# Editing a minibinder against a bacterial glutaredoxin family protein

The target is a glutaredoxin family protein from bacteria.

Target sequence: MKSKVTIYSRHGCHLCDVMKDQVVQIQSDLQFTIEIIYIDKNIELEEKYGEQVPVIMIDGDIHDFFKLNETRFRKALTS

Starting binder sequence: SLFEELRRALKEFGRENPKYRSKAEFAAFFLNRAEEVRDDREEYREALDFFAEILKRLFRRLSRRERRAAARKFPVLWDAYLEIERAN

Folding the sequences together gives this model.
Amino acid sequence: MKSKVTIYSRHGCHLCDVMKDQVVQIQSDLQFTIEIIYIDKNIELEEKYGEQVPVIMIDGDIHDFFKLNETRFRKALTS
Amino acid sequence: SLFEELRRALKEFGRENPKYRSKAEFAAFFLNRAEEVRDDREEYREALDFFAEILKRLFRRLSRRERRAAARKFPVLWDAYLEIERAN
């Protein structure tokens, strides 16, 4: 069964763009789906994640904030 | 251990203060990360620095009444906050 990877992001966010690019590159050799959720102009999401983006989740569980460590991410997906 | 006490206190603080639950979970995440990477000096320091900054910002947002309640109910968090403020 494929994992679902969710990234909470904001437009104009450099760290968010870097993380999205990393995840897409890893998707070339690991099977998972990617969902990008933009928090822009969403009051509830801005309050929850506005100081924390990018946030990356695996199957609804928070995996990391700000930066993606590729080794930890791959381990979480293959465990 | 102190990290377990802090995590437990953050979880309970978030339950009692839903407005700050996301920030409490955020702080607790970096305590967990620090334990996970404890053998990597650079990552350990970075995780603790994030924890400290998040806890500081959380407590600075509390009203005077909220701070008094937190100091009474969650002394381990209050003591950590005071140590972080002194280091600034």

None of these binders was made or assayed; all structures and binding outcomes are computed predictions.

## Variant 1: F29R

The binder bearing F29R was predicted to engage the target less tightly than the starting design did. F29, in binder helix 2, had rested against the target's strand residues H63, D64 and F65. With arginine there, the binder could not be placed reliably. This patch probably suits a flat, nonpolar ring better than a flexible, charged chain, despite the acidic D64.

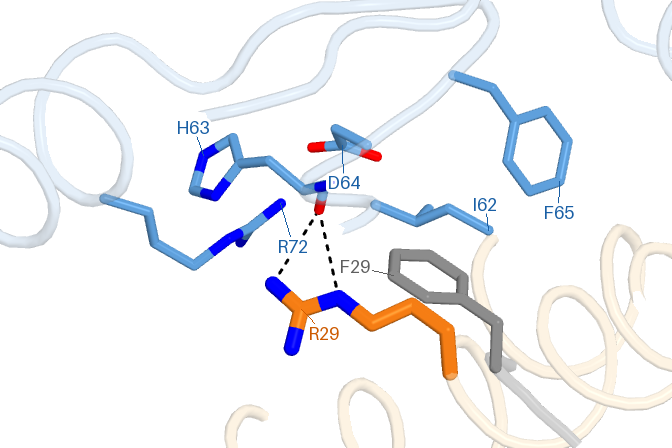
Binder edit F29R, with the old side chain in gray, the new one in orange, and target residues including H63, D64 and F65 in blue. Throughout, dashed lines are the polar contacts of just the one model drawn; some don't hold up in repeat predictions, and the text doesn't count them.

## Variant 2: K23H/F26N/E36D

As for K23H/F26N/E36D, the binder ended up with weaker predicted binding and no well-defined position on the target. Of these helix 2 residues, K23 had only grazed the target and E36 had made no lasting contact, whereas F26 had lain against target Q52, F65 and F66. Trading that ring for a small amide was the likeliest cause, although the edits were not separated.

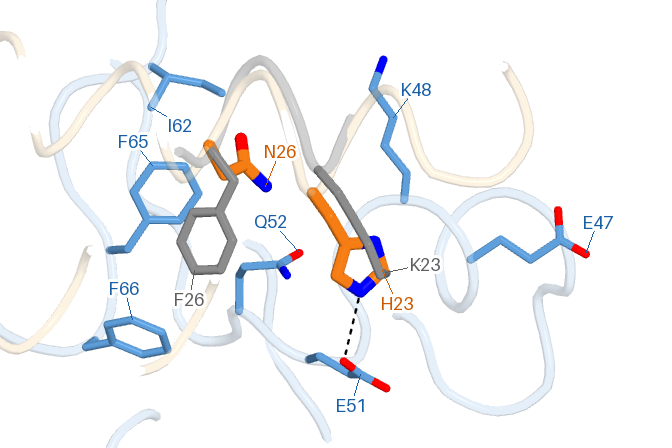
Binder edits F26N and K23H near target E47, E51, Q52, F65 and F66.

## Variant 3: S22A/F26L/F30N

The S22A/F26L/F30N variant, set against the starting design, was a weaker binder in the predictions. In helix 2, S22 had hydrogen-bonded to target Q52 and the K48 backbone, while F26 and F30 had covered target F65 and F66. No dependable bound structure emerged, and the loss of the hydroxyl or of either ring could have contributed.

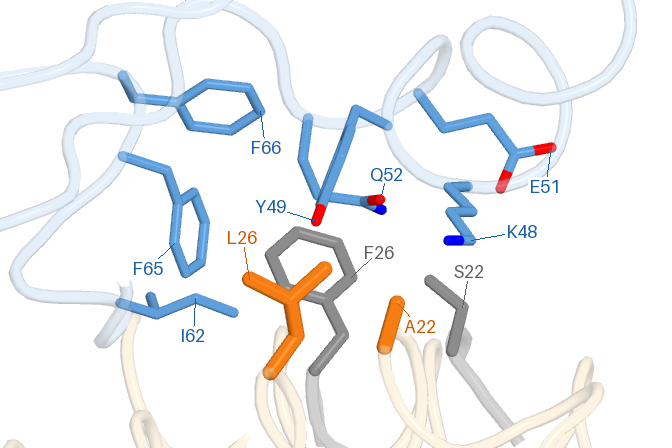
Binder edits F26L and S22A near target K48, Q52, F65 and F66.

## Variant 4: F50K

The binder bearing F50K was predicted to engage the target more tightly than the starting design, and became the best design so far. F50, in helix 3, had simply leaned on target F66. Lysine instead formed a salt bridge with target D64, hydrogen-bonded to the backbone of F65 and K67, and lay along F65. Its long chain apparently delivered a charged hydrogen-bond donor to groups that phenylalanine could not satisfy.

The binder also shifted. Its K23 met target E51, its F26 left target F66 and gained Y49 and V55, and its F29 drew away from target D64 and F65.

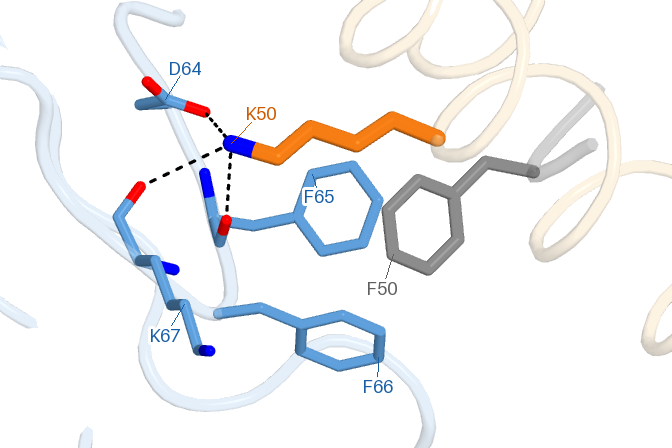
Binder edit F50K with target D64, F65, F66 and K67.

## Variant 5: E43R

With E43R added to the F50K design, predicted binding ended up far worse. E43, in helix 3, had formed a salt bridge with R72 on a target helix. The altered complex was too uncertain to interpret, but reversing the charge presumably turned attraction into repulsion.

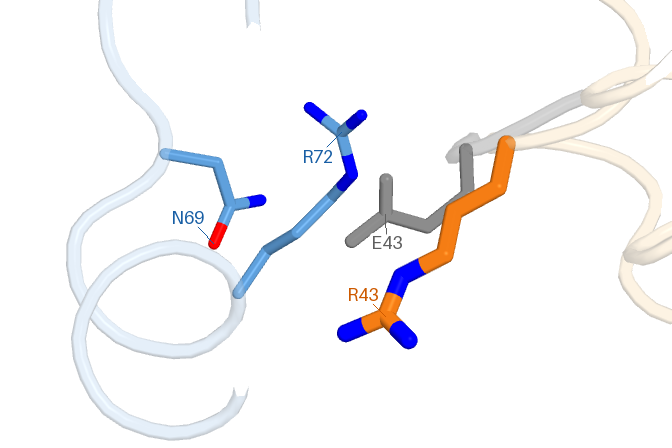
Binder edit E43R with target N69 and R72.

## Variant 6: F29Q

The F29Q variant was computed to be a weaker binder than the best design so far, and had no clear binding position. Binder F29 had been resting on target I62 and H63. Since neutral glutamine fared poorly, as arginine had, the missing ring seemed a better explanation than charge alone.

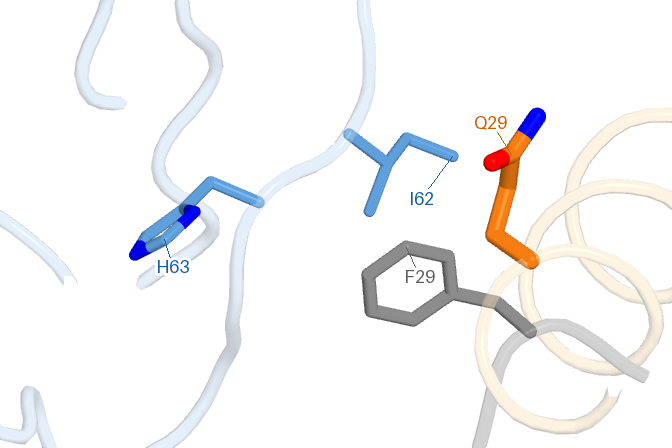
Binder edit F29Q beside target I62 and H63.

## Variant 7: F30W

The binder bearing F30W was expected to engage the target far less tightly than the best design so far. Binder F30 had sat against target D64 and F65. Tryptophan's larger double ring may not have fitted against this strand, although there was no reliable structure to confirm a clash.

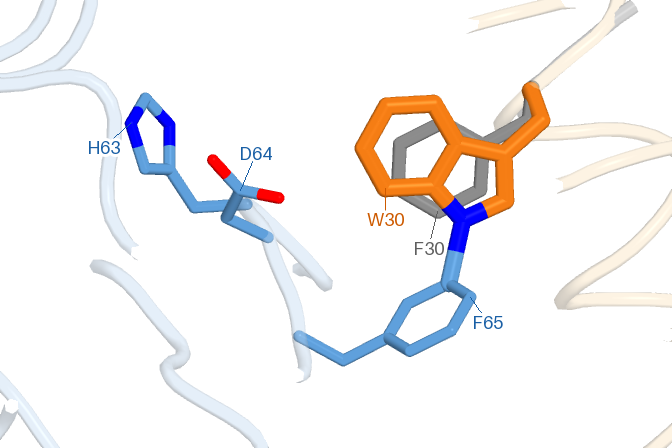
Binder edit F30W beside target H63, D64 and F65.

## Variant 8: S22W/K23Y/R33W

As for S22W/K23Y/R33W, modelled binding ended up worse. The new helix 2 aromatics still touched target K48, E51 and R72, respectively, but polar links disappeared: binder S22's hydrogen bond to the K48 backbone, and binder R33's bond to the H63 backbone and salt bridge with D64. Binder E43 also lost its bridge to R72. These losses probably outweighed any relief from removing R33's positive charge near R72.

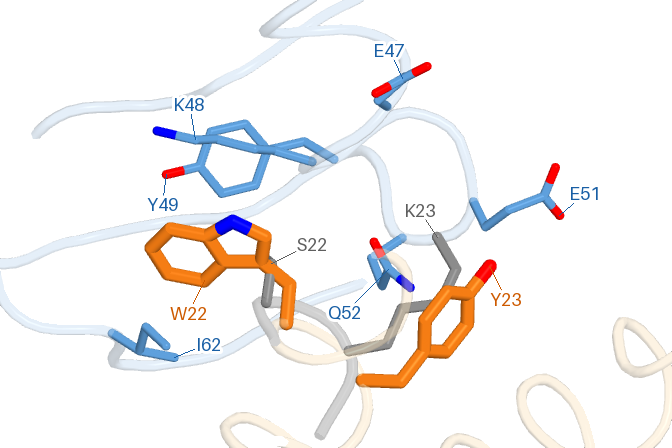
Binder edits S22W and K23Y near target K48, E51 and Q52.

## Variant 9: F29E/R33L/I54F

The F29E/R33L/I54F variant, set against the best design so far, was a far weaker predicted binder and could not be positioned with confidence. F29E put an acid where a ring had met target I62 and H63. R33L removed a charged partner of target D64, and I54F enlarged a helix 3 side chain touching target F65. Any of these could have hurt.

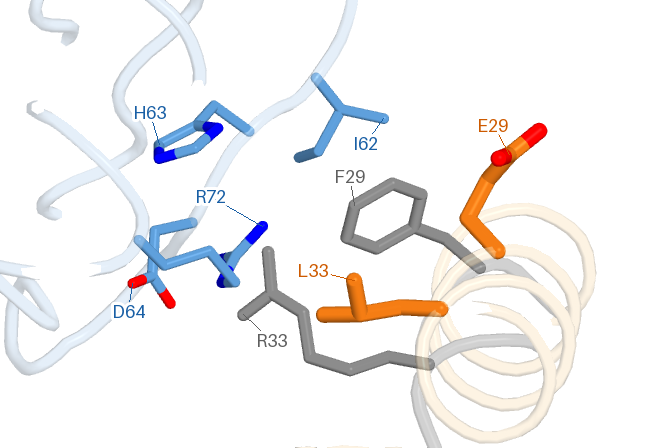
Binder edits R33L and F29E with target I62, H63, D64 and R72.

## Variant 10: F26Y/V37I/E43Q

The binder bearing F26Y/V37I/E43Q was predicted to hold the target about as tightly as the best design so far, and the edits were not kept. Binder Y26 stayed against target Y49 and F65, exchanged V55 and I62 for Q52, and hydrogen-bonded to the K48 backbone, which binder S22 released. Binder I37 made no persistent contact, while Q43 hydrogen-bonded to target R72 in place of the salt bridge. Gains and losses apparently balanced.

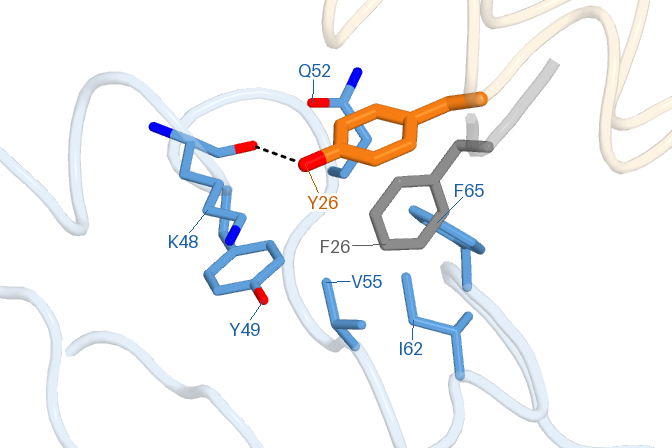
Binder edit F26Y among target K48, Y49, Q52, V55, I62 and F65.

## Variant 11: S22A/F26N/F29A

With S22A/F26N/F29A, predicted binding ended up worse and the binder's placement became uncertain. Binder F26 had nestled among target Y49, V55, I62 and F65, F29 had covered I62 and H63, and S22 had bonded to the K48 backbone. Shrinking all three probably left this largely hydrophobic surface poorly covered.

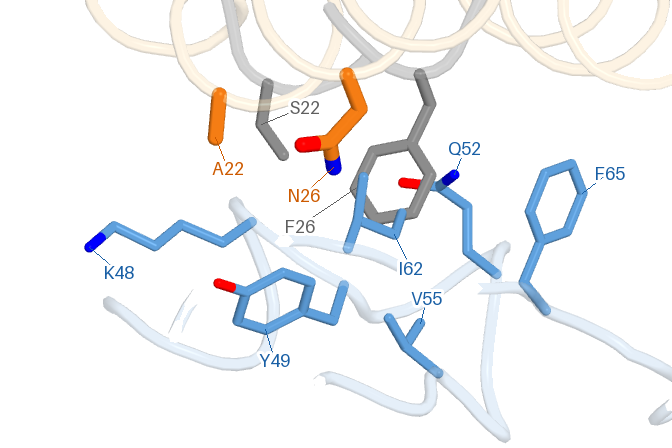
Binder edits F26N and S22A among target K48, Y49, V55, I62 and F65.

## Variant 12: R61Q

The R61Q variant was computed to be roughly equivalent to the best design so far and was not carried forward. R61, in helix 3, had formed a salt bridge with the target's loop residue E51, which glutamine only brushed. That bridge seemed to contribute little, as is common when water competes for charged groups.

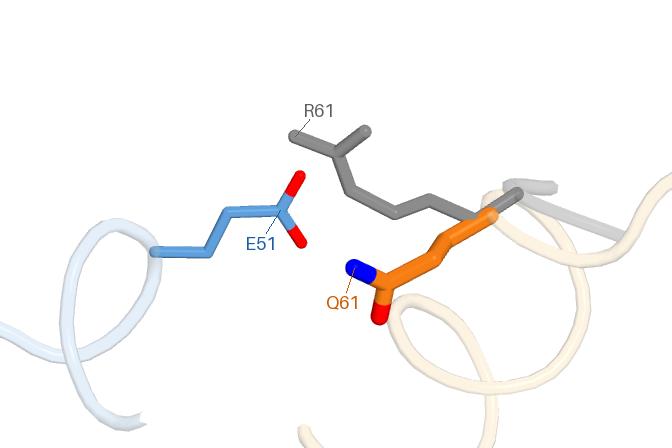
Binder edit R61Q beside target E51.

## Variant 13: F30M/E53V/F59W

The binder bearing F30M/E53V/F59W was predicted to engage the target far more tightly, and these edits joined F50K in the best design so far. Binder M30 kept the contact with target F65 but dropped that with D64. In helix 3, V53 settled against target F66, which glutamate had scarcely reached, while position 59 made no sustained contact before or after. Binder S22 also gained a hydrogen bond to target Q52.

Flexible methionine may fit the strand more easily than a rigid ring, and valine offers an aromatic neighbour a nonpolar surface. No edit could be credited individually, however.

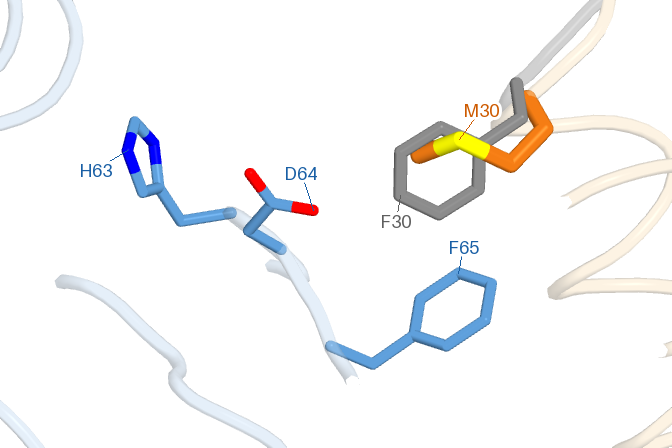
Binder edit F30M beside target H63, D64 and F65.

## Variant 14: E43R

As for E43R on this new background, predicted binding again ended up far worse. Binder E43 had hydrogen-bonded to target N69 and paired with R72. Arginine kept neither interaction and only skimmed N69. Since neutral glutamine had been tolerated alongside other edits in variant 10, the positive charge was the likely problem.

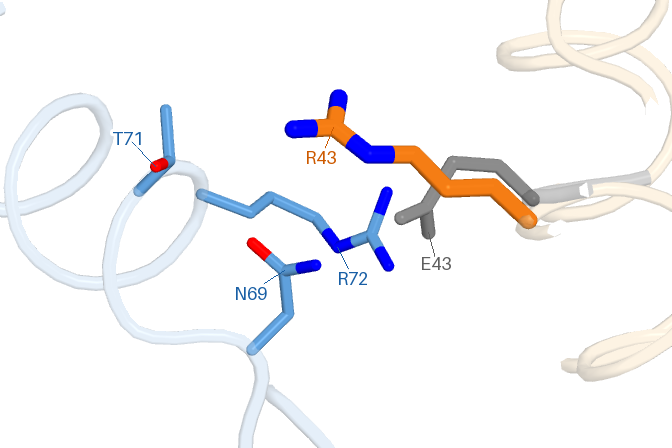
Binder edit E43R with target N69, T71 and R72.

## Variant 15: K50S

The K50S variant, set against the best design so far, was a far weaker binder in the model. Serine made no stable contact, forfeiting lysine's salt bridge with target D64 and its bonds to the F65 and K67 backbone. Binder V53 also parted from target F66. Serine can donate a hydrogen bond, but was probably too short to reach these partners.

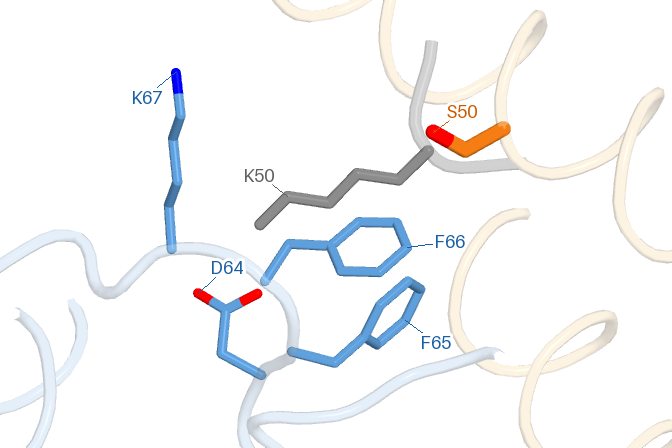
Binder edit K50S with target D64, F65, F66 and K67.

## Variant 16: K50H

The binder bearing K50H was predicted to engage the target far less tightly than the best design so far. Like the original phenylalanine, histidine merely rested on target F66, and a new salt bridge from binder E46 to target K67 did not compensate. Histidine is shorter than lysine and mostly neutral, suggesting that this position needs both reach and positive charge.

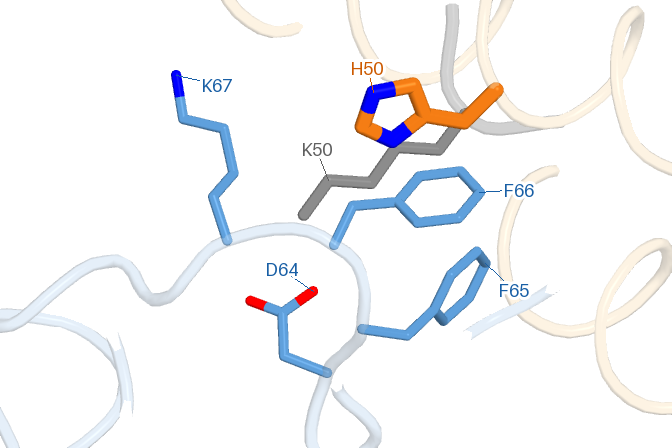
Binder edit K50H with target D64, F65, F66 and K67.

## Variant 17: R57V

As for R57V, the design was expected to bind about as well as before, and the edit was not kept. R57, in helix 3, had touched target E51 and hydrogen-bonded to its backbone; valine kept the contact without the bond. Meanwhile, binder K23 took over S22's hydrogen bonds to target K48 and Q52, and binder F26 reached target M57. This region appeared able to rearrange at little cost.

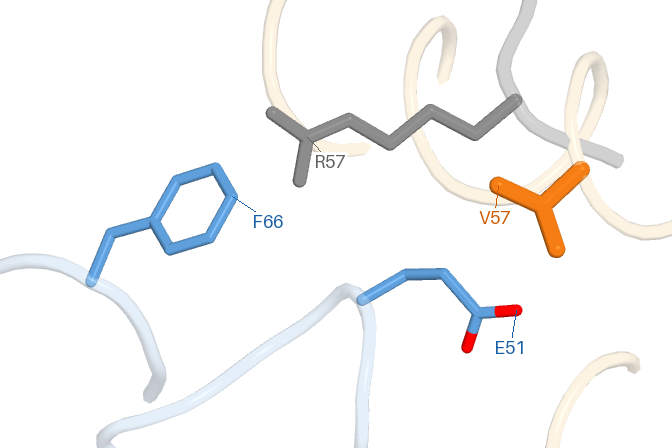
Binder edit R57V with target E51 and F66.

## The final design

The best design overall was variant 13, carrying F30M/F50K/E53V/F59W. Its predicted binding was far better than that of the start, and its interface was modelled with confidence.

Final sequence: SLFEELRRALKEFGRENPKYRSKAEFAAFMLNRAEEVRDDREEYREALDKFAVILKRLWRRLSRRERRAAARKFPVLWDAYLEIERAN

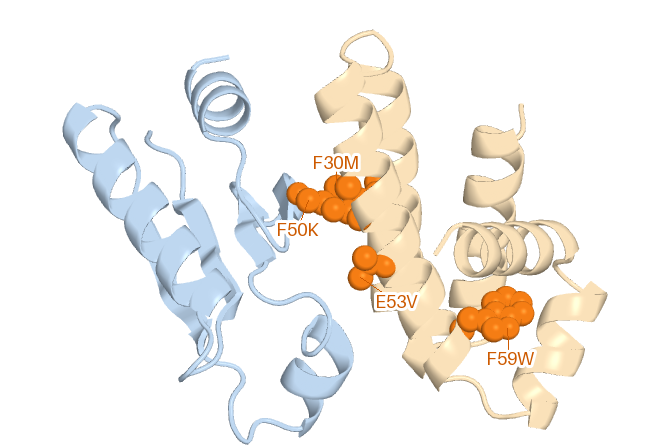
The final complex, with the target in pale blue, the binder in pale orange, and side chains that differ from the start as orange spheres.

## What this target wants from a binder

The predictions favor a binder whose helices 2 and 3 meet the target's I62 to K67 stretch with nonpolar packing and well-placed charges. The clearest preference is lysine at binder position 50, reaching target D64 and the nearby backbone; phenylalanine, serine and histidine all did worse. Position 43 favors glutamate opposite target R72 and may tolerate glutamine. Binder R33 also pairs with D64, though it was never edited alone.

For packing, the predictions favor phenylalanine at binder position 29 and, judging from combined edits, an aromatic ring at 26. Methionine at 30 and valine at 53, against target F65 and F66, were favored as a set with W59. Binder positions 57 and 61 appear forgiving.

The models argue against positive charge at 43, tryptophan at 30, small or strongly polar replacements for the rings at 26 and 29, and exchanging the polar residues at 22, 23 and 33 together for bulky aromatics.